How does an antibody cover a greasy patch that is edged with charge? This site, on an FAD-binding domain-containing protein from the Terrabacteria group, mixes valines and a proline with acidic and basic loop residues. A binder must bury nonpolar surface while finding partners for the polar groups it takes out of water.

The target sequence: MRDVGLKRGRLYELMHGGRGLLLDQTGRLSVAGWADRVDHVVDESRELDVPAVLLRPDGHVAWVGEDQQDLRVLLPKWFGAAVS

The starting antibody Fv: VH: EVQLVESGAEVKKPGASVKVSCKASGYTYTLSADHWVRQAPGQRLEWMGWIVMRFGYSKYSQKFQDRVTITRDTSASTAYMELSSLRSEDTAIYYCARQPFFNPDADEDDEDPGKEYWGQGTLVTVSS VL: QSALTQPASVSGSPGQSITISCTGTSSDADDLDEISWFQQHPGKAPKLMLYDLTKKPSGVSSRFSGSKSGNTASLTISGLQAEDEADYYCSSKRGFERLVFGGGTKLTVL

In silico complex, binder last:
């Protein structure tokens, strides 16, 4: 993996204090139930070799992938129960 | 220093499966990707797929997606490539390669993006 | 699967410079900044010589350099030596398939 996003400050500019971020290159993923805590950004980047990345509020990578079911299982681990 | 050691050569019959392992020693990455590349005799390098070791996300080339499965055991720093329904044209040397994967955390142990490690290759021969 | 077109062979004499080309299709033109070059000696695994078109891993000789013009990337080897005789592959990213390889070029040192 190359020097994607962190050295450009671009990924940091998408991060808002206290919130997670899903960078979604597919446009097919959802953070419904966690939208109060996780920003969903649909965009493409040639510097990112995976379809989607979930970032914790501190900027650490929590998950990479493209499957909605996997993401739904992972979100409570870092962000708590869904709001329903 | 990272070294990748692949499992030994295999002789298989058509229709069988083969599972090649790729174990890293001296690993220092918090994130790494494991790629599988094969080369039939006299042919070009052919990418088969990859897996992100930490997260298990895998992607396969369209040519192989119906027959290849790439898995990993992170506690053993080992990746596996299994190819099923073998044919004679699957006779090739199978290489694993590991390279740094995307790391946005400046505090993690980053390697030079150009550092890339290759296994010694595993010869798989498919003959009746 | 995109095609990266390389000449089948090139040759040069010790001390000379040679260039190996890697031509993409129009769909690959923007990915030429992510071209990697691999060297492979007989019976050995490939070795990464260049990545991101011009960048060089630690320990790779300054004699190897990369460039592009239009939709053609080039590997240049200056001061050609006998041990440079090998196969050379370019590769690029295509979608989420990371290592799409060219057909390879056999370099002969005469």
């Amino acid at each position: 993996m190359r020097d994607v996003g962190l050295k450009r400050g671009r990924l940091y500019e998408l991060m808002h204090g206290g919130r997670g971020l899903l960078l979604d290159q597919t446009g097919r993923l959802s953070v419904a139930g966690w939208a109060d805590r996780v920003d969903h950004v649909v965009d493409e980047s040639r510097e990112l070799d995976v379809p989607a990345v979930l970032l914790r509020p501190d900027g650490h990578v929590a998950w990479v992938g493209e499957d909605q079911q996997d993401l739904r299982v992972l979100l409570p681990k870092w962000f708590g129960a869904a709001v329903s | 220093e990272v070294q990748l050691v692949e499992s030994g050569a295999e002789v298989k019959k058509p229709g069988a499966s083969v599972k090649v392992s790729c174990k890293a020693s001296g690993y220092t990455y918090t994130l790494s990707a494991d790629h599988w590349v094969r080369q039939a005799p006299g042919q070009r390098l052919e990418w088969m797929g990859w897996i992100v070791m930490r997260f298990g996300y895998s992607k396969y080339s369209q040519k192989f997606q119906d027959r290849v499965t790439i898995t990993r055991d992170t506690s053993a720093s080992t990746a596996y490539m299994e190819l099923s329904s073998l044919r004679s044209e699957d006779t090739a040397i199978y290489y694993c390669a590991r390279q740094p994967f995307f790391n946005p955390d400046a505090d993690e142990d980053d390697e030079d993006p150009g550092k890339e490690y290759w296994g010694q290759g595993t010869l798989v021969t498919v003959s009746s | 699967q995109s095609a990266l077109t390389q000449p089948a062979s090139v040759s040069g004499s010790p001390g000379q410079s040679i260039t190996i080309s890697c031509t993409g299709t129009s769909s690959d033109a923007d990915d030429l900044d992510e071209i990697s070059w691999f060297q492979q000696h007989p019976g050995k695994a490939p070795k990464l010589m260049l990545y991101d078109l011009t960048k060089k891993p630690s320990g790779v000789s300054s004699r190897f350099s990369g460039s592009k013009s239009g939709n053609t990337a080039s590997l240049t080897i200056s001061g050609l030596q006998a041990e440079d005789e090998a196969d050379y592959y370019c590769s690029s990213k295509r979608g989420f398939e990371r290592l799409v390889f060219g057909g390879g070029t056999k370099l002969t040192v005469l």

Nothing here is measured experimentally; structures and binding effects are computational predictions. Binder residues are marked VH or VL and numbered sequentially along each chain. Each step makes its swaps in the parent, the best design so far.

## Step 1: VL 51 and 96

Predicted affinity (VL Tyr51Trp, VL Phe96Asn): a large decline from the parent. VL Phe96, in CDR-L3, lies against target Gln25, Asp49, Val50 and Pro51, whereas the framework residue VL Tyr51 has no lasting contact. The variant cannot be placed reliably, but a small, polar asparagine is probably poor cover for valine and proline.

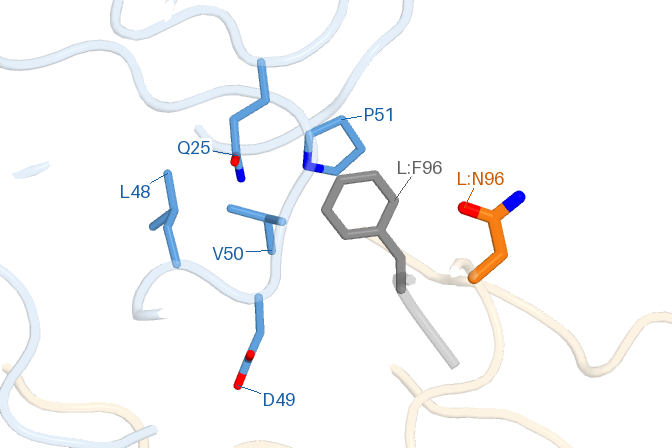
VL Phe96Asn overlaid on the parent's pose, with the old side chain gray, the new one orange, and target residues including Gln25, Val50 and Pro51 blue. Throughout, dashed lines are the polar contacts of just the one model drawn; the text follows the consensus of the predictions, so the two can differ.

## Step 2: VH 55 and 57

In silico, the affinity of the VH Phe55Leu, VH Tyr57Met variant falls steeply. In CDR-H2, VH Phe55 covers target Val61, Ala62, Trp63 and Val64, while VH Tyr57 touches target Val50, Pro51, Gly65 and Glu66 and hydrogen-bonds to that glutamate. No dependable structure emerges. Both replacements are hydrophobic, which suggests that greasiness alone cannot replace the rings and hydroxyl.

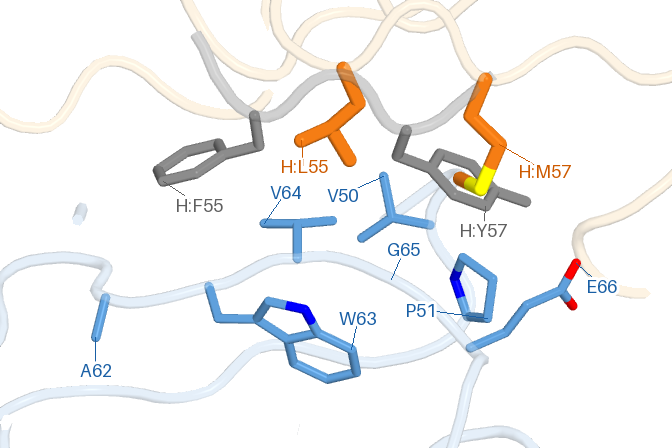
VH Phe55Leu and Tyr57Met beside target Pro51, Trp63, Val64 and Glu66.

## Step 3: VH 50 and VL 96

Modeling suggests that, upon VH Trp50Lys and VL Phe96Thr, the binder loses affinity. Both original rings rest on target Asp49 and Val50. Lysine could in principle pair with the aspartate, but the pose is too uncertain to say, and lost aromatic packing is a plausible cost.

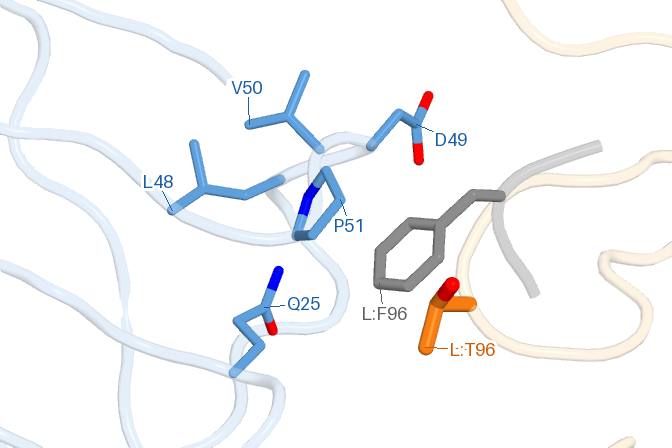
VL Phe96Thr near target Gln25, Asp49, Val50 and Pro51.

## Step 4: VH 104 and 113

Computed affinity (VH Pro104His, VH Pro113Gln): far below the parent's. VH Pro104 sits against target Val61, and VH Pro113 only grazes target Met1. Proline restricts the backbone, so removing both may loosen CDR-H3, though there is no trustworthy pose to confirm it.

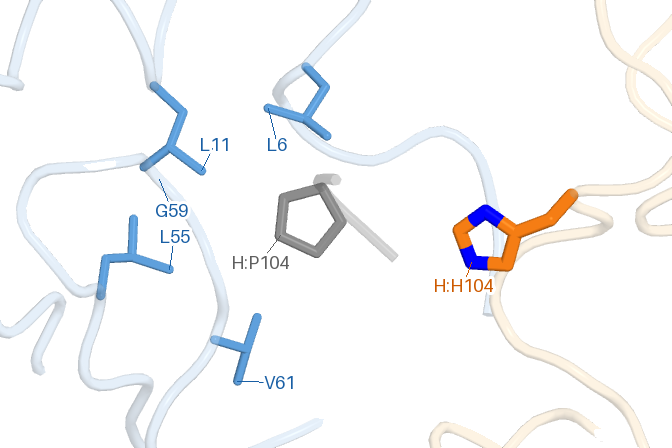
VH Pro104His overlaid on the parent's pose, near target Leu55, Gly59 and Val61.

## Step 5: VH 52 and VL 96

The VH Val52Ala, VL Phe96Leu variant's predicted affinity drops sharply. Alanine shortens a side chain that meets target Val64, and leucine removes the flat face over target Val50 and Pro51. The new contacts are unresolved, but both swaps probably thin the nonpolar packing.

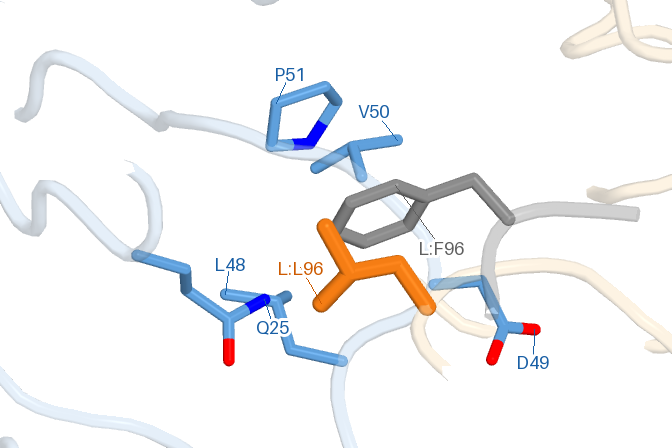
VL Phe96Leu beside target Gln25, Val50 and Pro51.

## Step 6: VH 108 and VL 96

With VH Glu108His and VL Phe96Val, modeling suggests a heavy loss of affinity. The complex has no well-defined pose. Since VH Glu108 makes no stable contact in the parent, suspicion falls on the missing ring at VL 96, although the pair cannot be separated.

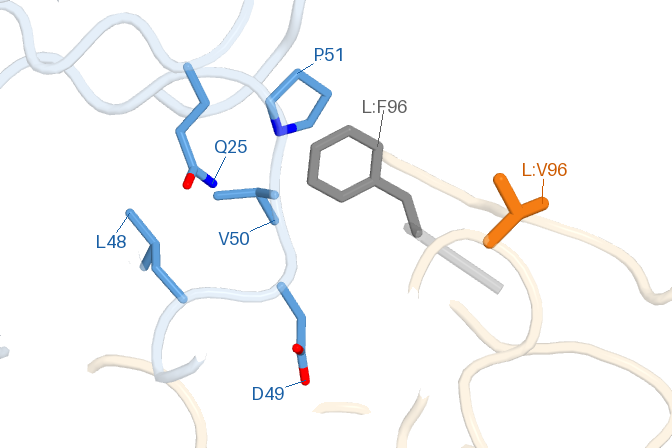
VL Phe96Val near target Asp49, Val50 and Pro51.

## Step 7: VH 100 and VL 96

Predicted affinity (VH Pro100Ile, VL Phe96Trp): a steep decline from the parent. VH Pro100 shares a backbone hydrogen bond with target Met1. Isoleucine may disturb that loop geometry, or the larger VL ring may fit poorly among these neighbors. Without a reliable structure, neither swap can be singled out.

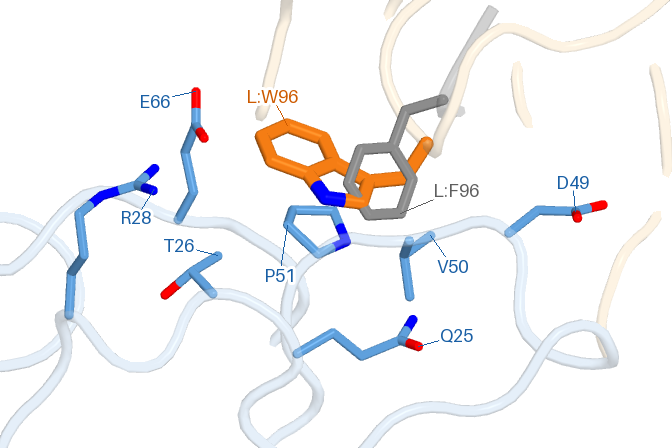
VL Phe96Trp beside target Gln25, Thr26, Val50 and Pro51.

## Step 8: VH 57 and VL 51

In silico, the affinity of the VH Tyr57Thr, VL Tyr51Asn variant declines greatly. Its placement is uncertain. Threonine keeps a hydroxyl but is probably too short to span target Pro51 and Glu66 as tyrosine does. Any effect at VL 51 is likely indirect.

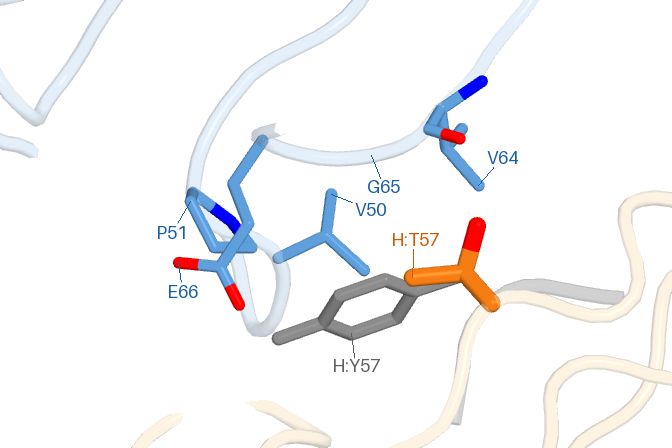
VH Tyr57Thr overlaid on the parent's pose, near target Pro51, Gly65 and Glu66.

## Step 9: VH 101 and 105

Modeling suggests that, upon VH Phe101Val and VH Asp105Glu, the binder gains affinity. VH Glu105 keeps the aspartate's packing and hydrogen bond with target His60, and adds contact with target Gly59 and hydrogen bonds to the backbone of target His60 and Val61. Its extra methylene plausibly supplies the reach.

There are costs. VH Phe101 covers target Met1, Val50 and Val64, whereas valine merely brushes target Asp49. VH Trp50 and VH Tyr57 also leave target Val50, and VL Lys93 loses its salt bridge to target Asp49. The new hydrogen bonds may outweigh these losses. Both swaps are carried forward.

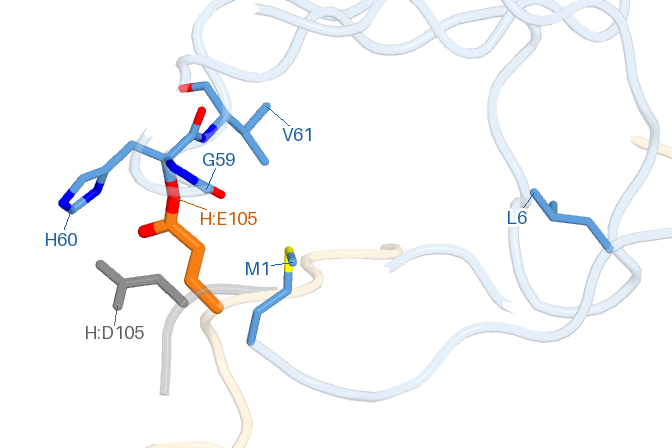
VH Asp105Glu beside target Gly59, His60 and Val61.

## Step 10: VH 55 and 57

Computed affinity (VH Phe55Ile, VH Tyr57Trp): a large fall from the new parent. Isoleucine removes the ring along target Val61 to Val64, and tryptophan is bulkier than the tyrosine that bonds to target Glu66. No firm pose results, but exact shape seems to matter at one or both positions.

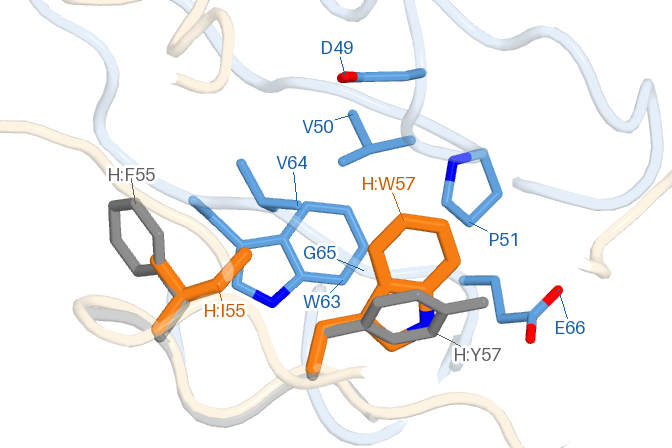
VH Phe55Ile and Tyr57Trp overlaid on the parent's pose, near target Pro51, Trp63, Val64 and Glu66.

## Step 11: VH 55 and VL 96

The VH Phe55Leu, VL Phe96Leu variant's modeled affinity sinks far below the parent's. One phenylalanine covers the target strand around Trp63, the other the target loop around Val50. The leucines cannot be located with confidence, but presumably they lack the broad faces that these surfaces favor.

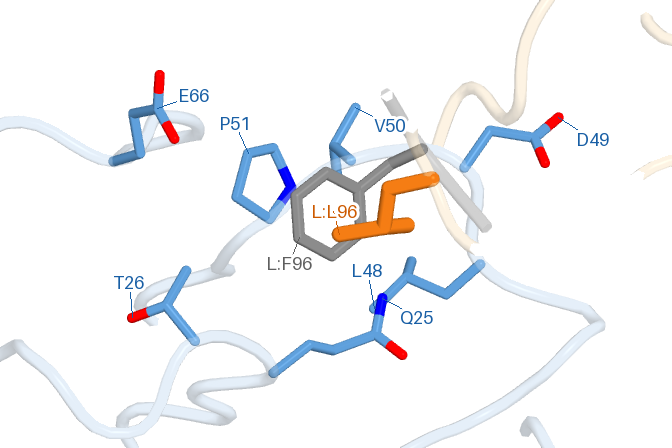
VL Phe96Leu near target Gln25, Thr26, Val50 and Pro51.

## Step 12: VH 59 and VL 30

Modeling suggests that, upon VH Lys59Arg and VL Asp30Thr, the binder roughly retains its affinity. The salt bridge from VH Lys59 to target Glu66 and the backbone hydrogen bond from VL Asp30 to target Arg46 both fade to glancing contacts. Perhaps competition from water makes these bonds worth little. The parent stays.

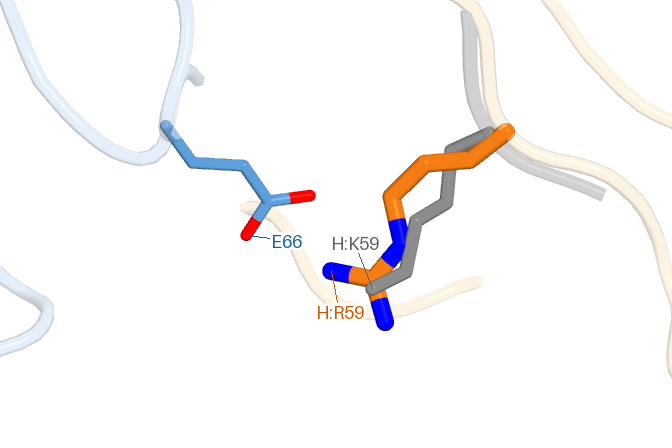
VH Lys59Arg beside target Glu66.

## Step 13: VH 104 and 107

Predicted affinity (VH Pro104Leu, VH Asp107Asn): a decline from the parent. Here VH Pro104 nestles against target Met1, Leu55 and Val61 and shares a backbone hydrogen bond with target Arg2. Leucine keeps none of this, and VH 107 has no persistent contact in either form. The binder shifts, restoring the salt bridge from VL Lys93 to target Asp49 but taking VH Phe102 off target Val4. The proline may hold this loop in shape.

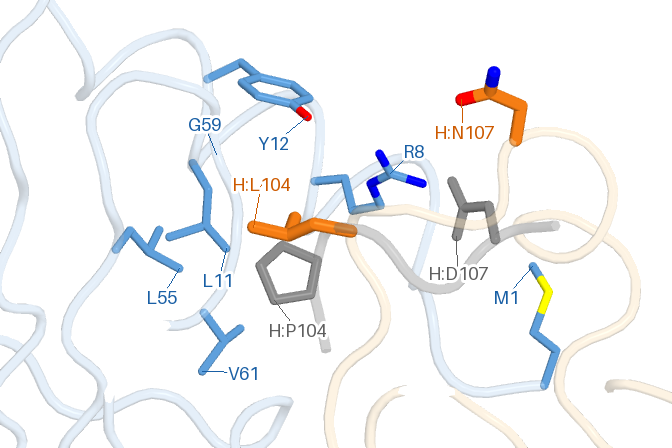
VH Pro104Leu and Asp107Asn with target Met1, Leu55 and Val61.

## Step 14: VH 31 and 57

In silico, the affinity of the VH Leu31Ser, VH Tyr57Glu variant drops severely. VH Leu31 has no regular target partner. Glutamate at VH 57 removes the ring and would bring negative charge toward target Glu66, a likely penalty, though the pose is unresolved.

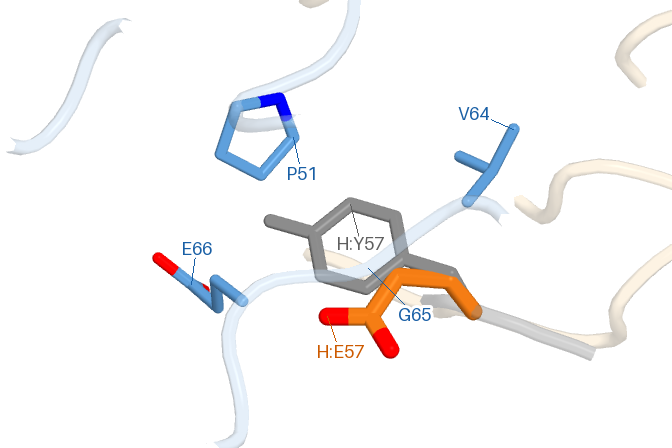
VH Tyr57Glu overlaid on the parent's pose, near target Pro51, Gly65 and Glu66.

## Step 15: VL 95 and 96

With VL Gly95Arg and VL Phe96Trp, modeling suggests a gain in affinity. Where glycine has no lasting contact, VL Arg95 hydrogen-bonds to target Gln25 and forms a salt bridge with target Glu44. VL Trp96 still covers target Gln25, Val50 and Pro51, and trades target Asp49 for Thr26. Elsewhere, VH Pro104 loses target Met1.

The same tryptophan appears in step 7, so that decline probably reflects its partner swap or the different surroundings. Both swaps join the parent.

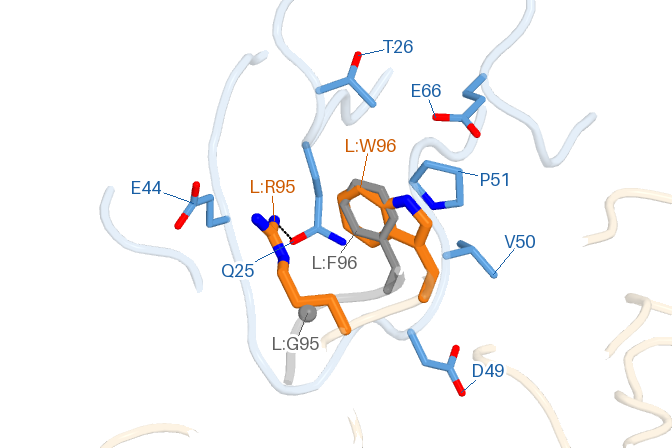
VL Gly95Arg and Phe96Trp beside target Gln25, Thr26, Glu44, Val50 and Pro51.

## Step 16: VH 105 and VL 95

Computed affinity (VH Glu105Asp, VL Arg95Asn): lower than the parent's. VH Asp105 only skims target Gly59 and His60, losing the hydrogen bonds to target His60 and Val61. VL Asn95 lets go of target Gln25 and Glu44. Shorter reach and lost positive charge may explain the decline, which comes despite a new salt bridge from VL Asp31 to target Arg46.

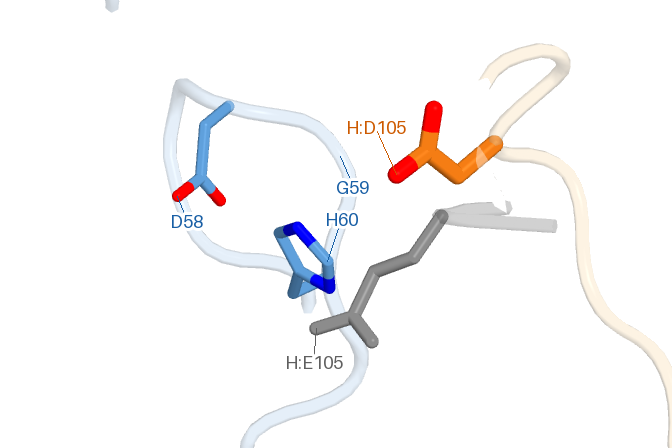
VH Glu105Asp near target Asp58, Gly59 and His60, with the parent overlaid on the new pose.

## Step 17: VH 103 and 114

In silico, the affinity of the VH Asn103Arg, VH Gly114Arg variant improves over the parent's. VH Asn103 hardly reaches target Arg2 and Val61. Arginine instead forms a salt bridge with target Asp49, a hydrogen bond to the backbone of target Arg46, and a backbone-to-backbone bond with target Glu47.

The pose shifts: VH Val101 pairs its backbone with that of target Asp49, and the VH Glu105 backbone bonds to target Glu47, although this brings like charges close. VH 114 has no stable contact before or after, so VH Arg103 is the likelier contributor, but it is not tested alone. Both swaps are kept.

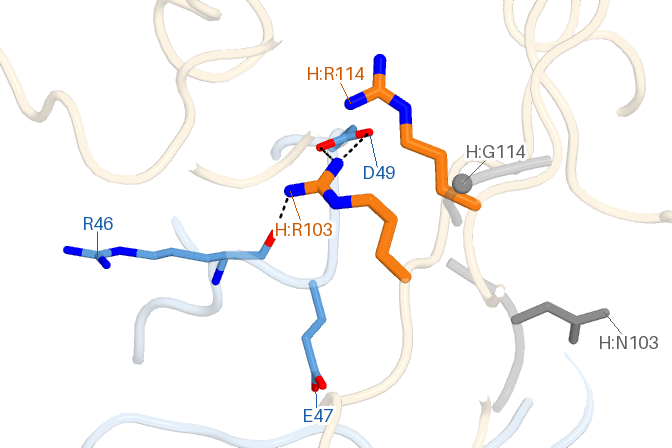
VH Asn103Arg and Gly114Arg with target Arg46, Glu47 and Asp49, the parent overlaid on the new pose.

## What the predictions favor

The best design combines the swaps of steps 9, 15 and 17, and its predicted affinity is far better than the start's.

Its sequence: VH: EVQLVESGAEVKKPGASVKVSCKASGYTYTLSADHWVRQAPGQRLEWMGWIVMRFGYSKYSQKFQDRVTITRDTSASTAYMELSSLRSEDTAIYYCARQPVFRPEADEDDEDPRKEYWGQGTLVTVSS VL: QSALTQPASVSGSPGQSITISCTGTSSDADDLDEISWFQQHPGKAPKLMLYDLTKKPSGVSSRFSGSKSGNTASLTISGLQAEDEADYYCSSKRRWERLVFGGGTKLTVL

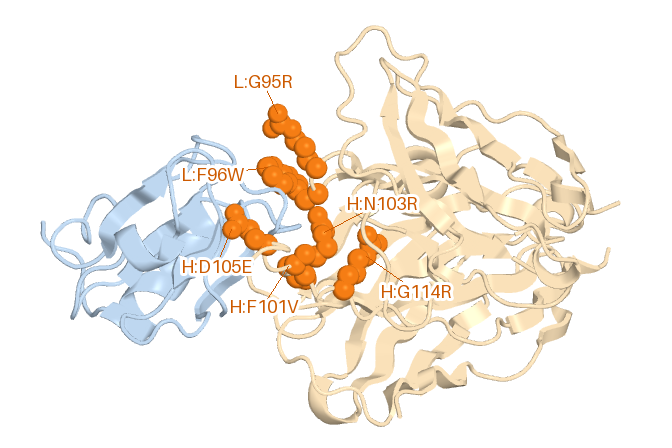
The final complex, with the target pale blue, the binder pale orange, and side chains that differ from the start as orange spheres.

The predictions favor aromatic cover for the nonpolar patch: phenylalanine at VH 55 along target Val61 to Val64, tyrosine at VH 57 between target Pro51 and Glu66, and tryptophan or phenylalanine at VL 96 over target Val50 and Pro51. VH Trp50 adjoins them at target Asp49.

Around these rings, they favor long charged side chains. VH Arg103 and VL Lys93 pair with target Asp49, and VH Glu105 ends up paired with target Arg10. Arginine at VL 95 accompanies a gain, although its contacts are not evident in the final pose.

They disfavor replacing the rings at VH 55, VH 57 and VL 96 with aliphatic or small polar groups, putting an acid at VH 57, shortening VH 105 and VL 95 together, and removing the CDR-H3 prolines. Because every swap is tested in a pair, each single-position preference remains an inference.